# Substitutions in a minibinder against a TNase-like protein

The starting design was a helical minibinder of 94 residues, modelled against the strands and loops of a TNase-like domain-containing protein from Hyphomicrobiales.

Target sequence: MFRTPPFAVRFPSPMPAALAAVLACAGVAHARDEISGPVAATVVRVIDGDTFVAEAHVWPGETVRVSVRIRGIDAPELHSRCGEERVAAAVARDALAALLEGQAVTISNVGGGKYYGRVLADVETSAGGVAPAMLSRDLVRRYSGGRRQPYCG

Starting design: SQEEALRLRHLLGVGLLQLSPNADREPEAVRVRKIRRLLRWFRARPDAVRAMKPGDLRVIRNQTRRRVAGAPGPADRAAFRELLAAVEAEVAAQ

Modelled complex:
Amino acid sequence: MFRTPPFAVRFPSPMPAALAAVLACAGVAHARDEISGPVAATVVRVIDGDTFVAEAHVWPGETVRVSVRIRGIDAPELHSRCGEERVAAAVARDALAALLEGQAVTISNVGGGKYYGRVLADVETSAGGVAPAMLSRDLVRRYSGGRRQPYCG
Amino acid sequence: SQEEALRLRHLLGVGLLQLSPNADREPEAVRVRKIRRLLRWFRARPDAVRAMKPGDLRVIRNQTRRRVAGAPGPADRAAFRELLAAVEAEVAAQ
């Protein structure tokens, strides 16, 4: 992306004044764009091993239905062309469904960033954090952004 | 109250995050109704709005501005502009 510019459009380097301004306001933009919660939610259905649909109970008598992507994990894709990945995806989905079955759920640090149409959140039940539980079962991979490793070689 | 202001912050924030620019699985009328619901929630709770911290209100304004810019169609954009106008009027009043 990043060229000493031809005329007409100039990009500063990846460390421009705008980037420096973000650093000077360390954490401010992300903290202000996230909803700290906790927000109580009822699980509607599990989509795959890292995503479920919930109704967030944010005001008495009002709910907001959202798809929740669980922060910190990446599950195998249910619609992969690779059969081994599809099988692993079904196992991960079923495990998440079992963890959430009958559970009161809370979501926190709720953001929307690069997952338009979904919220990205930390998810807990009375048994603890959902991401750690899925990771400890080796059903999902740690993920903090960036390149996803393929499940099929 | 401050509790109600926080609940309203969460209600509007989650409601805005719920909305997809792509909304590819929902008819336009459903998307627009969800956007107009945010405006109704905002207008129904004037005491909570007035009690909202200025920083939280500015976050809602900024999120709404991004939704206007990224709206999937003219009806979505018009609905977000109505919400934005209401939020900006409150920012100016504070």
């Amino acid at each position: 992306m990043f060229r000493t510019p031809p005329f007409a459009v100039r990009f500063p380097s990846p460390m421009p004044a705008a980037l420096a301004a973000v650093l000077a306001c360390a954490g401010v933009a992300h903290a202000r764009d996230e909803i700290s919660g906790p927000v109580a939610a009822t699980v509607v259905r599990v989509i795959d091993g890292d995503t479920f649909v919930a109704e967030a109970h944010v005001w008495p008598g009002e709910t907001v239905r959202v798809s929740v992507r669980i922060r910190g994990i990446d599950a195998p894709e249910l619609h992969s062309r690779c059969g081994e990945e599809r099988v692993a995806a079904a196992v991960a989905r079923d495990a998440l469904a079992a963890l959430l079955e009958g559970q009161a759920v809370t979501i926190s640090n709720v953001g929307g960033g690069k997952y338009y149409g979904r919220v990205l959140a930390d998810v807990e039940t009375s048994a603890g954090g959902v991401a750690p539980a899925m990771l400890s079962r080796d059903l999902v991979r740690r993920y903090s952004g960036g390149r996803r490793q393929p499940y099929c070689g | 109250s401050q509790e109600e202001a926080l609940r309203l912050r969460h209600l509007l924030g989650v409601g805005l995050l719920q909305l997809s620019p792509n909304a590819d699985r929902e008819p336009e009328a459903v998307r627009v109704r969800k956007i107009r619901r945010l405006l109704r929630w905002f207008r129904a709770r004037p005491d909570a709005v007035r009690a909202m911290k200025p920083g939280d209100l500015r976050v809602i304004r900024n999120q709404t501005r991004r939704r206007v810019a990224g709206a999937p169609g003219p009806a979505d954009r018009a609905a977000f502009r109505e919400l934005l106008a209401a939020v900006e009027a409150e920012v100016a009043a504070q």

Helix 1 supplied most of the interface. Binder H10 lay against target I35, G37 and V39, while binder L11, V14 and L17 covered a largely hydrophobic surface including target V58, W59, V64 and V119. Binder Q18 hydrogen-bonded to the backbone of target R65. Beyond this helix, binder W41 and R45 engaged target E62, and helix 4 reached target D33.

All structures and binding outcomes here were predicted by computation, not measured. Each candidate was made from, and compared with, the best design so far, called the reference.

## L6->N and G13->F

When L6->N and G13->F were introduced into the starting design, predicted binding improved greatly. In helix 1, binder G13 had only grazed target I35, whereas the phenylalanine packed against target E34, I35 and G111. Binder position 6 made no steady contact before or after. The ring probably filled space left empty by glycine, although neither substitution was tested alone. This candidate became the reference.

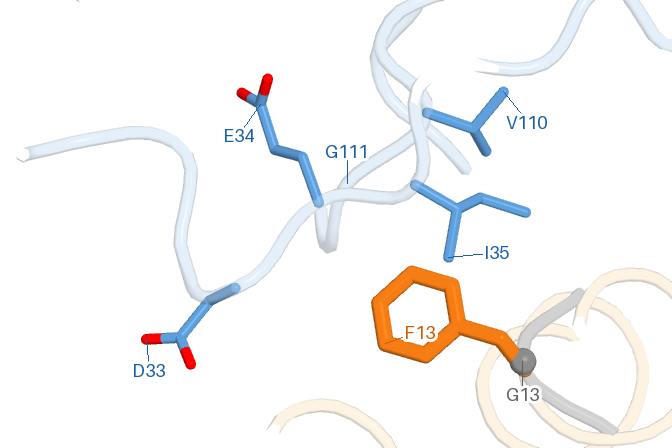
G13->F is shown near target E34, I35 and G111, with the old residue gray, the new side chain orange and target residues blue. These views use one predicted model apiece and draw its polar contacts as dashes; the discussion ignores those that don't recur across predictions.

## H10->F and Q18->F

In the variant with H10->F and Q18->F, predicted recognition of the target was far poorer than in the reference. The pose shifted, and binder position 10 exchanged target I35 and V58 for A56 and I107. Binder F18 touched target V66 and G117 but lacked glutamine's hydrogen bond to the target R65 backbone. Losing polar groups beside the strands may have outweighed the new packing.

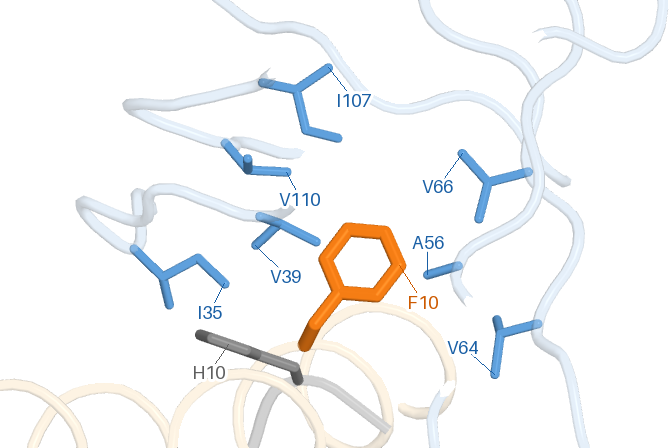
H10->F is shown among target I35, V39, A56 and I107.

## H10->L and R37->N

Together, H10->L and R37->N rendered the modelled binder much less sticky toward the target. Binder H10 had rested on target I35, V39 and V58, and binder R37 in helix 2 had formed a salt bridge with target E62. A short, neutral asparagine could not preserve that charge pair, but the candidate had no reliable pose in which to examine either change.

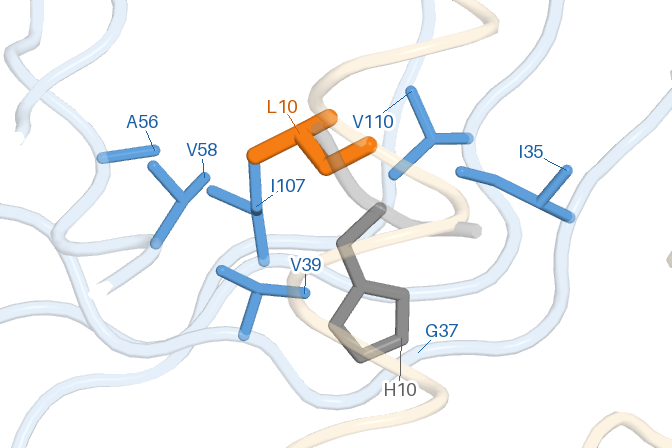
H10->L is shown with target I35, V39 and V58.

## L8->F and V59->I

Following L8->F and V59->I, predicted binding was sharply reduced. In helix 1, binder F8 packed against target W59, which leucine had only brushed. In helix 4, binder I59 touched target D33 as valine had. Binder W41 lost its contact with target W59, so the new ring may have disturbed existing packing, though the bulkier isoleucine could also have contributed.

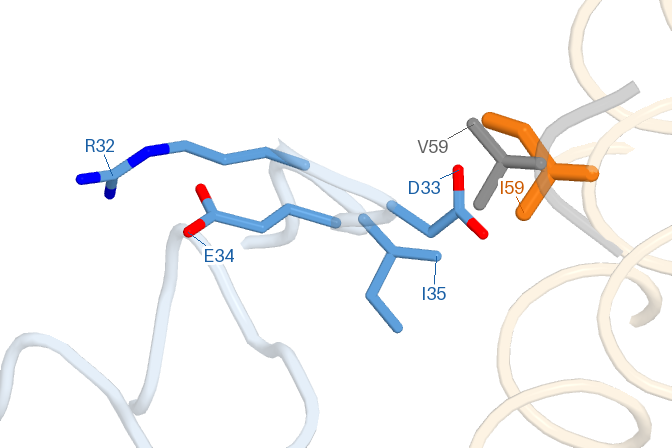
V59->I is shown beside target R32, D33, E34 and I35.

## P21->Y

When P21->Y was introduced into the reference, computed binding declined steeply. Binder P21, late in helix 1, had leaned on target Y116, but the tyrosine found no steady partner. Its large ring may have been hard to accommodate beside this target loop.

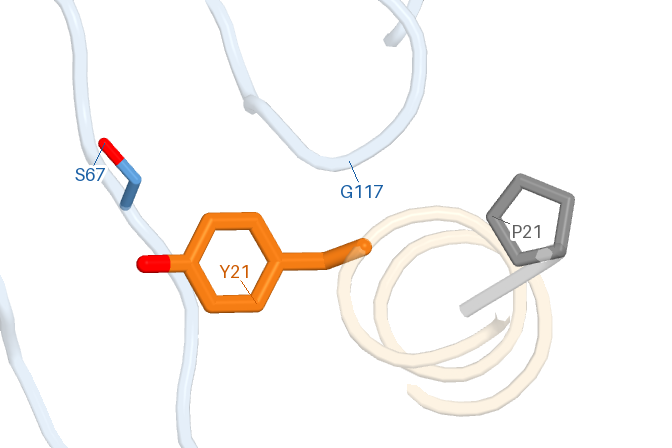
P21->Y is shown near target S67 and G117, with the old binder laid onto the new pose.

## R9->F and L19->V

With R9->F and L19->V, both in helix 1, predicted recognition was far poorer than in the reference. Binder R9 had packed against target I35, while binder L19 had scarcely reached target Y116 and G117. The candidate could not be placed with confidence. A rigid ring beside the target loop and valine's weaker preference for helices were both possible causes.

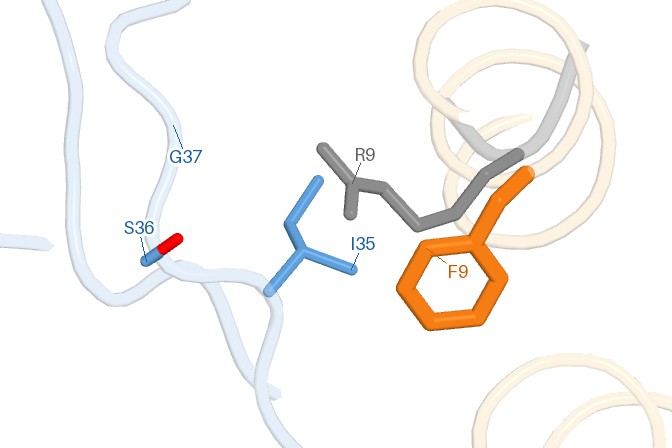
R9->F is shown beside target I35, S36 and G37.

## R7->Y and V59->E

The pair R7->Y and V59->E left the binder far less sticky in the prediction. Binder R7 had lain against target W59 and P60, and binder V59 against target D33. No dependable pose emerged. Glutamate may have been repelled by the acidic target D33 and E34, but its effect could not be separated from the tyrosine's.

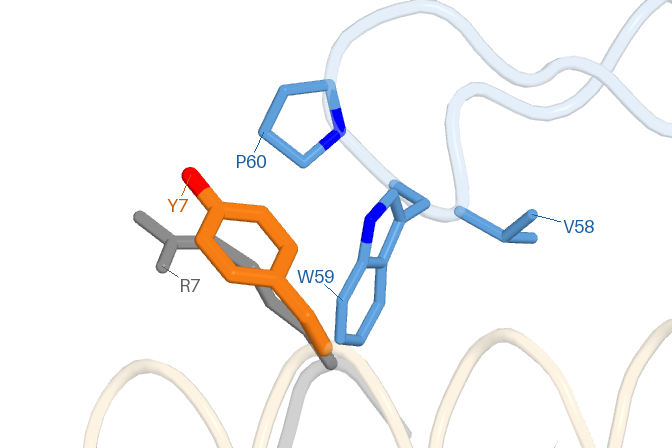
R7->Y is shown with target V58, W59 and P60.

## P21->V and R45->F

Following P21->V and R45->F, expected binding was greatly reduced. Binder P21 had contacted target Y116, and the binder loop residue R45 had contacted target W59. Although both replacements offered hydrophobic surface to aromatic neighbours, the binder's placement became uncertain, leaving no new contacts to explain the result.

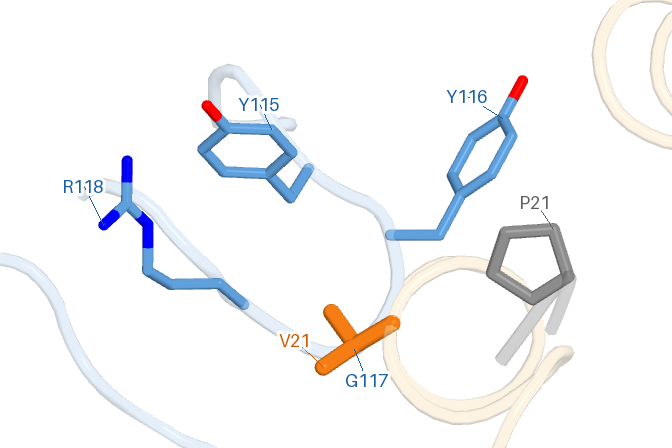
P21->V is shown near target Y116 and G117, with the variant laid onto the earlier design's pose.

## F13->W

When F13->W was introduced alone, predicted binding fell far below that of the reference. The tryptophan kept target E34 and I35, traded target G111 for D33, and hydrogen-bonded to the target V110 backbone. These contacts did not readily explain the loss. The larger indole perhaps fitted less comfortably between the target loops, despite its added hydrogen bond.

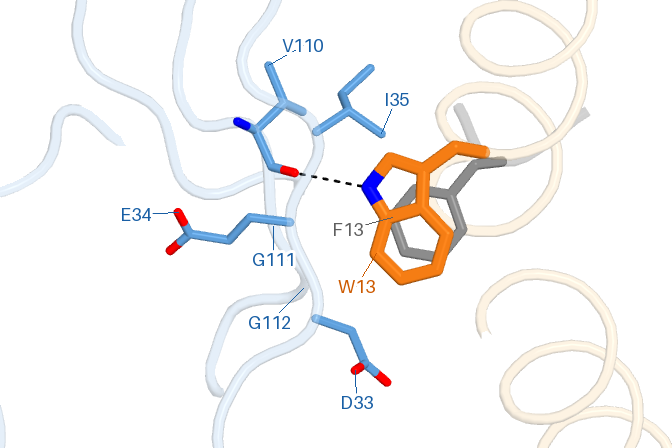
F13->W is shown among target D33, E34, I35, V110 and G111.

## P21->D and R37->K

In the variant with P21->D and R37->K, predicted recognition was improved over the reference. Binder position 21 moved its contact from target Y116 to G117, and binder K37 retained the salt bridge with target E62. A small polar side chain may have suited the target loop. However, some contacts elsewhere disappeared, including a backbone hydrogen bond between binder L17 and target G117, and the source of the gain remained unclear. Both substitutions were carried into the new reference.

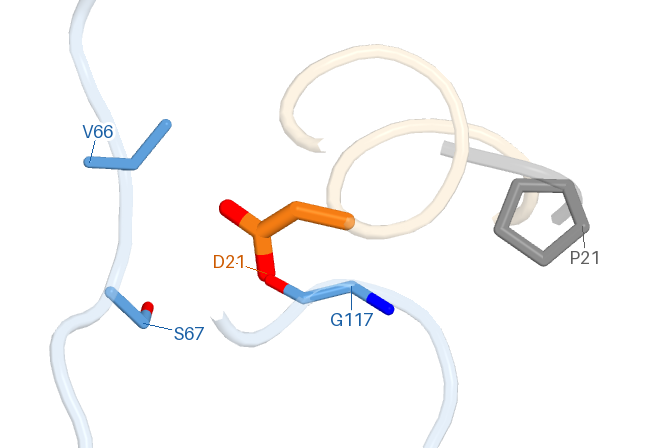
P21->D is shown near target V66, S67 and G117, with the old binder laid onto the new pose.

## L17->A

L17->A rendered the modelled binder about as sticky as before. In helix 1, leucine had packed against target G111, G112 and V119, whereas alanine only skimmed target G117, R118 and V119. Either the leucine had contributed little, or a new contact between binder F13 and target V110 may have compensated. The reference kept L17.

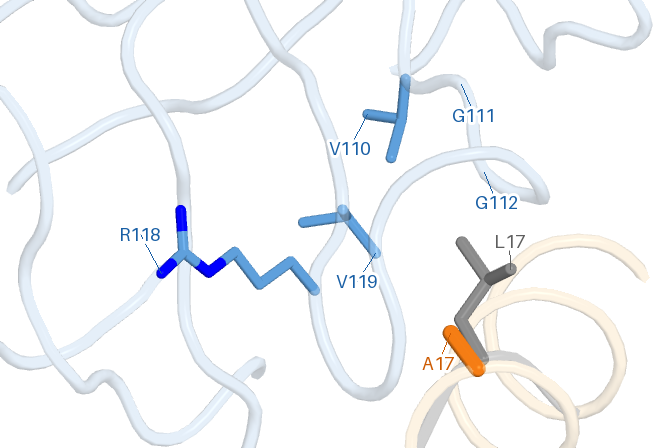
L17->A is shown with target G111, G112, R118 and V119.

## R9->Y and S20->Y

Following R9->Y and S20->Y, computed binding was much weaker. Binder Y9 still met target I35, and binder Y20, like serine, hardly reached target Y116 and G117. The pose shifted, however, separating binder H10 from target G37 and V39, and binder E4 from target W59. The added bulk may have pushed helix 1 into a poorer position.

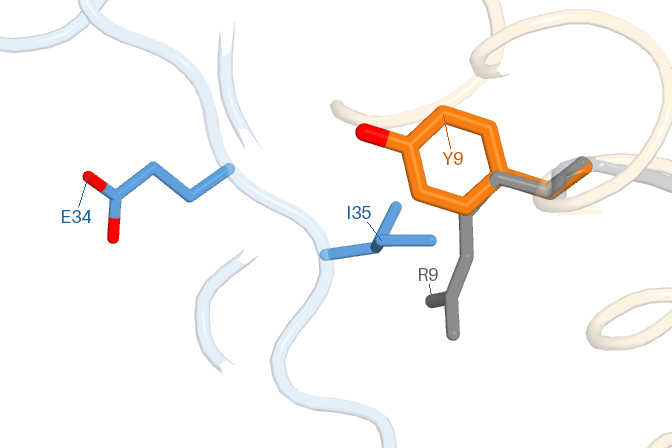
R9->Y is shown beside target E34 and I35, with the old binder laid onto the new pose.

## V59->Y

When V59->Y was introduced into the reference, predicted binding declined severely. Binder V59 had sat against target D33, and with tyrosine there the complex could not be modelled reliably. This suggested limited room between helix 4 and the target loop, consistent with the earlier candidate containing isoleucine.

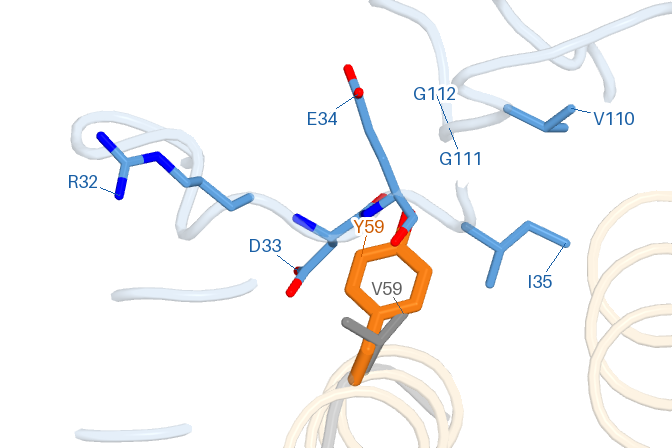
V59->Y is shown near target D33, E34 and I35, with the variant laid onto the earlier design's pose.

## Q18->D

In the Q18->D variant, expected recognition was far poorer than in the reference. Binder Q18 had packed against target V64 and V66 while hydrogen-bonding to the target R65 backbone. The candidate yielded no trustworthy pose. Aspartate, shorter and without a side-chain donor, probably lost that bond while bringing a charge near hydrophobic residues.

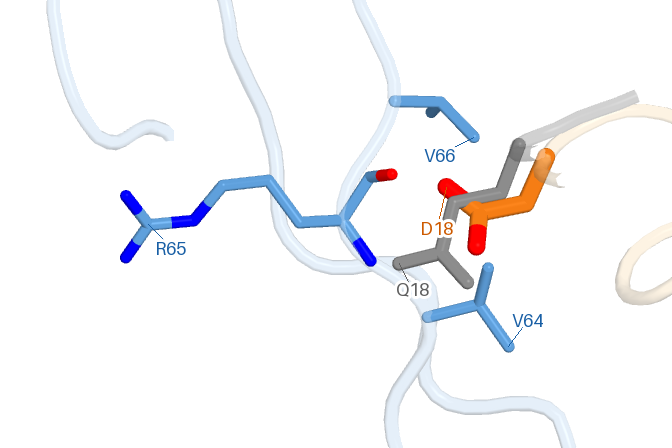
Q18->D is shown beside target V64, R65 and V66.

## R9->A

R9->A rendered the binder stickier toward the target in the prediction. Alanine kept the contact with target I35, and the pose shifted so that binder N6 hydrogen-bonded to the backbone of target G37 and P38. Removing the long arginine plausibly let this end of helix 1 settle closer to the target loop. The substitution was kept.

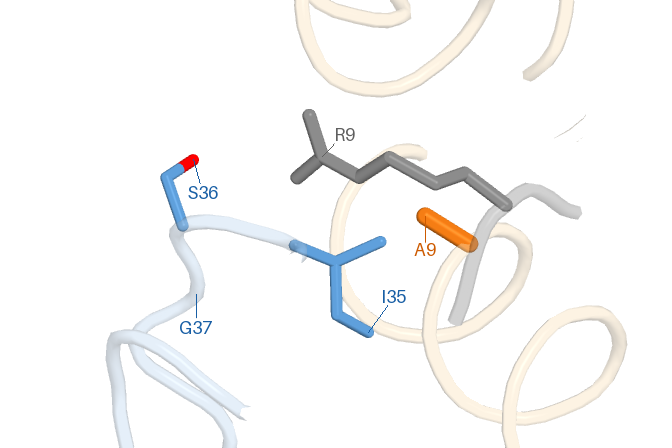
R9->A is shown beside target I35, S36 and G37.

## The design with L6->N, R9->A, G13->F, P21->D and R37->K

The best design overall carried these five substitutions. It had a confidently modelled interface and was predicted to bind far better than the starting design.

Final design: SQEEANRLAHLLFVGLLQLSDNADREPEAVRVRKIRKLLRWFRARPDAVRAMKPGDLRVIRNQTRRRVAGAPGPADRAAFRELLAAVEAEVAAQ

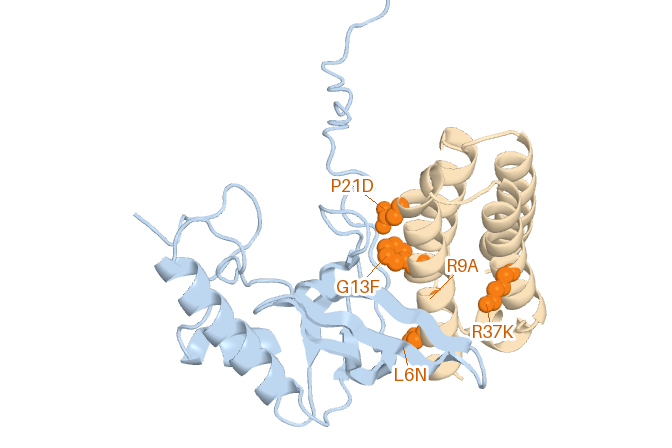
The final complex is shown with the target pale blue, the binder pale orange and side chains that differ from the start as orange spheres.

## What the predictions favored

The predictions favored helix 1 lying closely along the target, with binder H10, L11 and V14 over the hydrophobic strands and binder Q18 bonded to the target R65 backbone. Around target I35, size appeared to matter: alanine was preferred to arginine at binder position 9, and phenylalanine to tryptophan at 13. Binder L17 could be shortened with little predicted cost.

At the edges, the favored design used short polar side chains, binder N6 and D21, to bond to the backbone of target loops. It kept a positive charge at binder position 37 opposite target E62, and binder W41 and R45 against target W59. On helix 4, a compact binder V59 met the loop around target E34, flanked by hydrogen bonds from binder D56 and Q63 and a salt bridge from binder R66.

The clearest things to avoid, each tested alone, were binder W13, D18, Y21 and Y59. Aromatic residues at binder positions 7, 8, 9, 18, 20 and 45, hydrophobic replacements for binder H10, and isoleucine or glutamate at binder position 59 also accompanied much weaker predicted binding, but only in pairs that left their individual effects unresolved.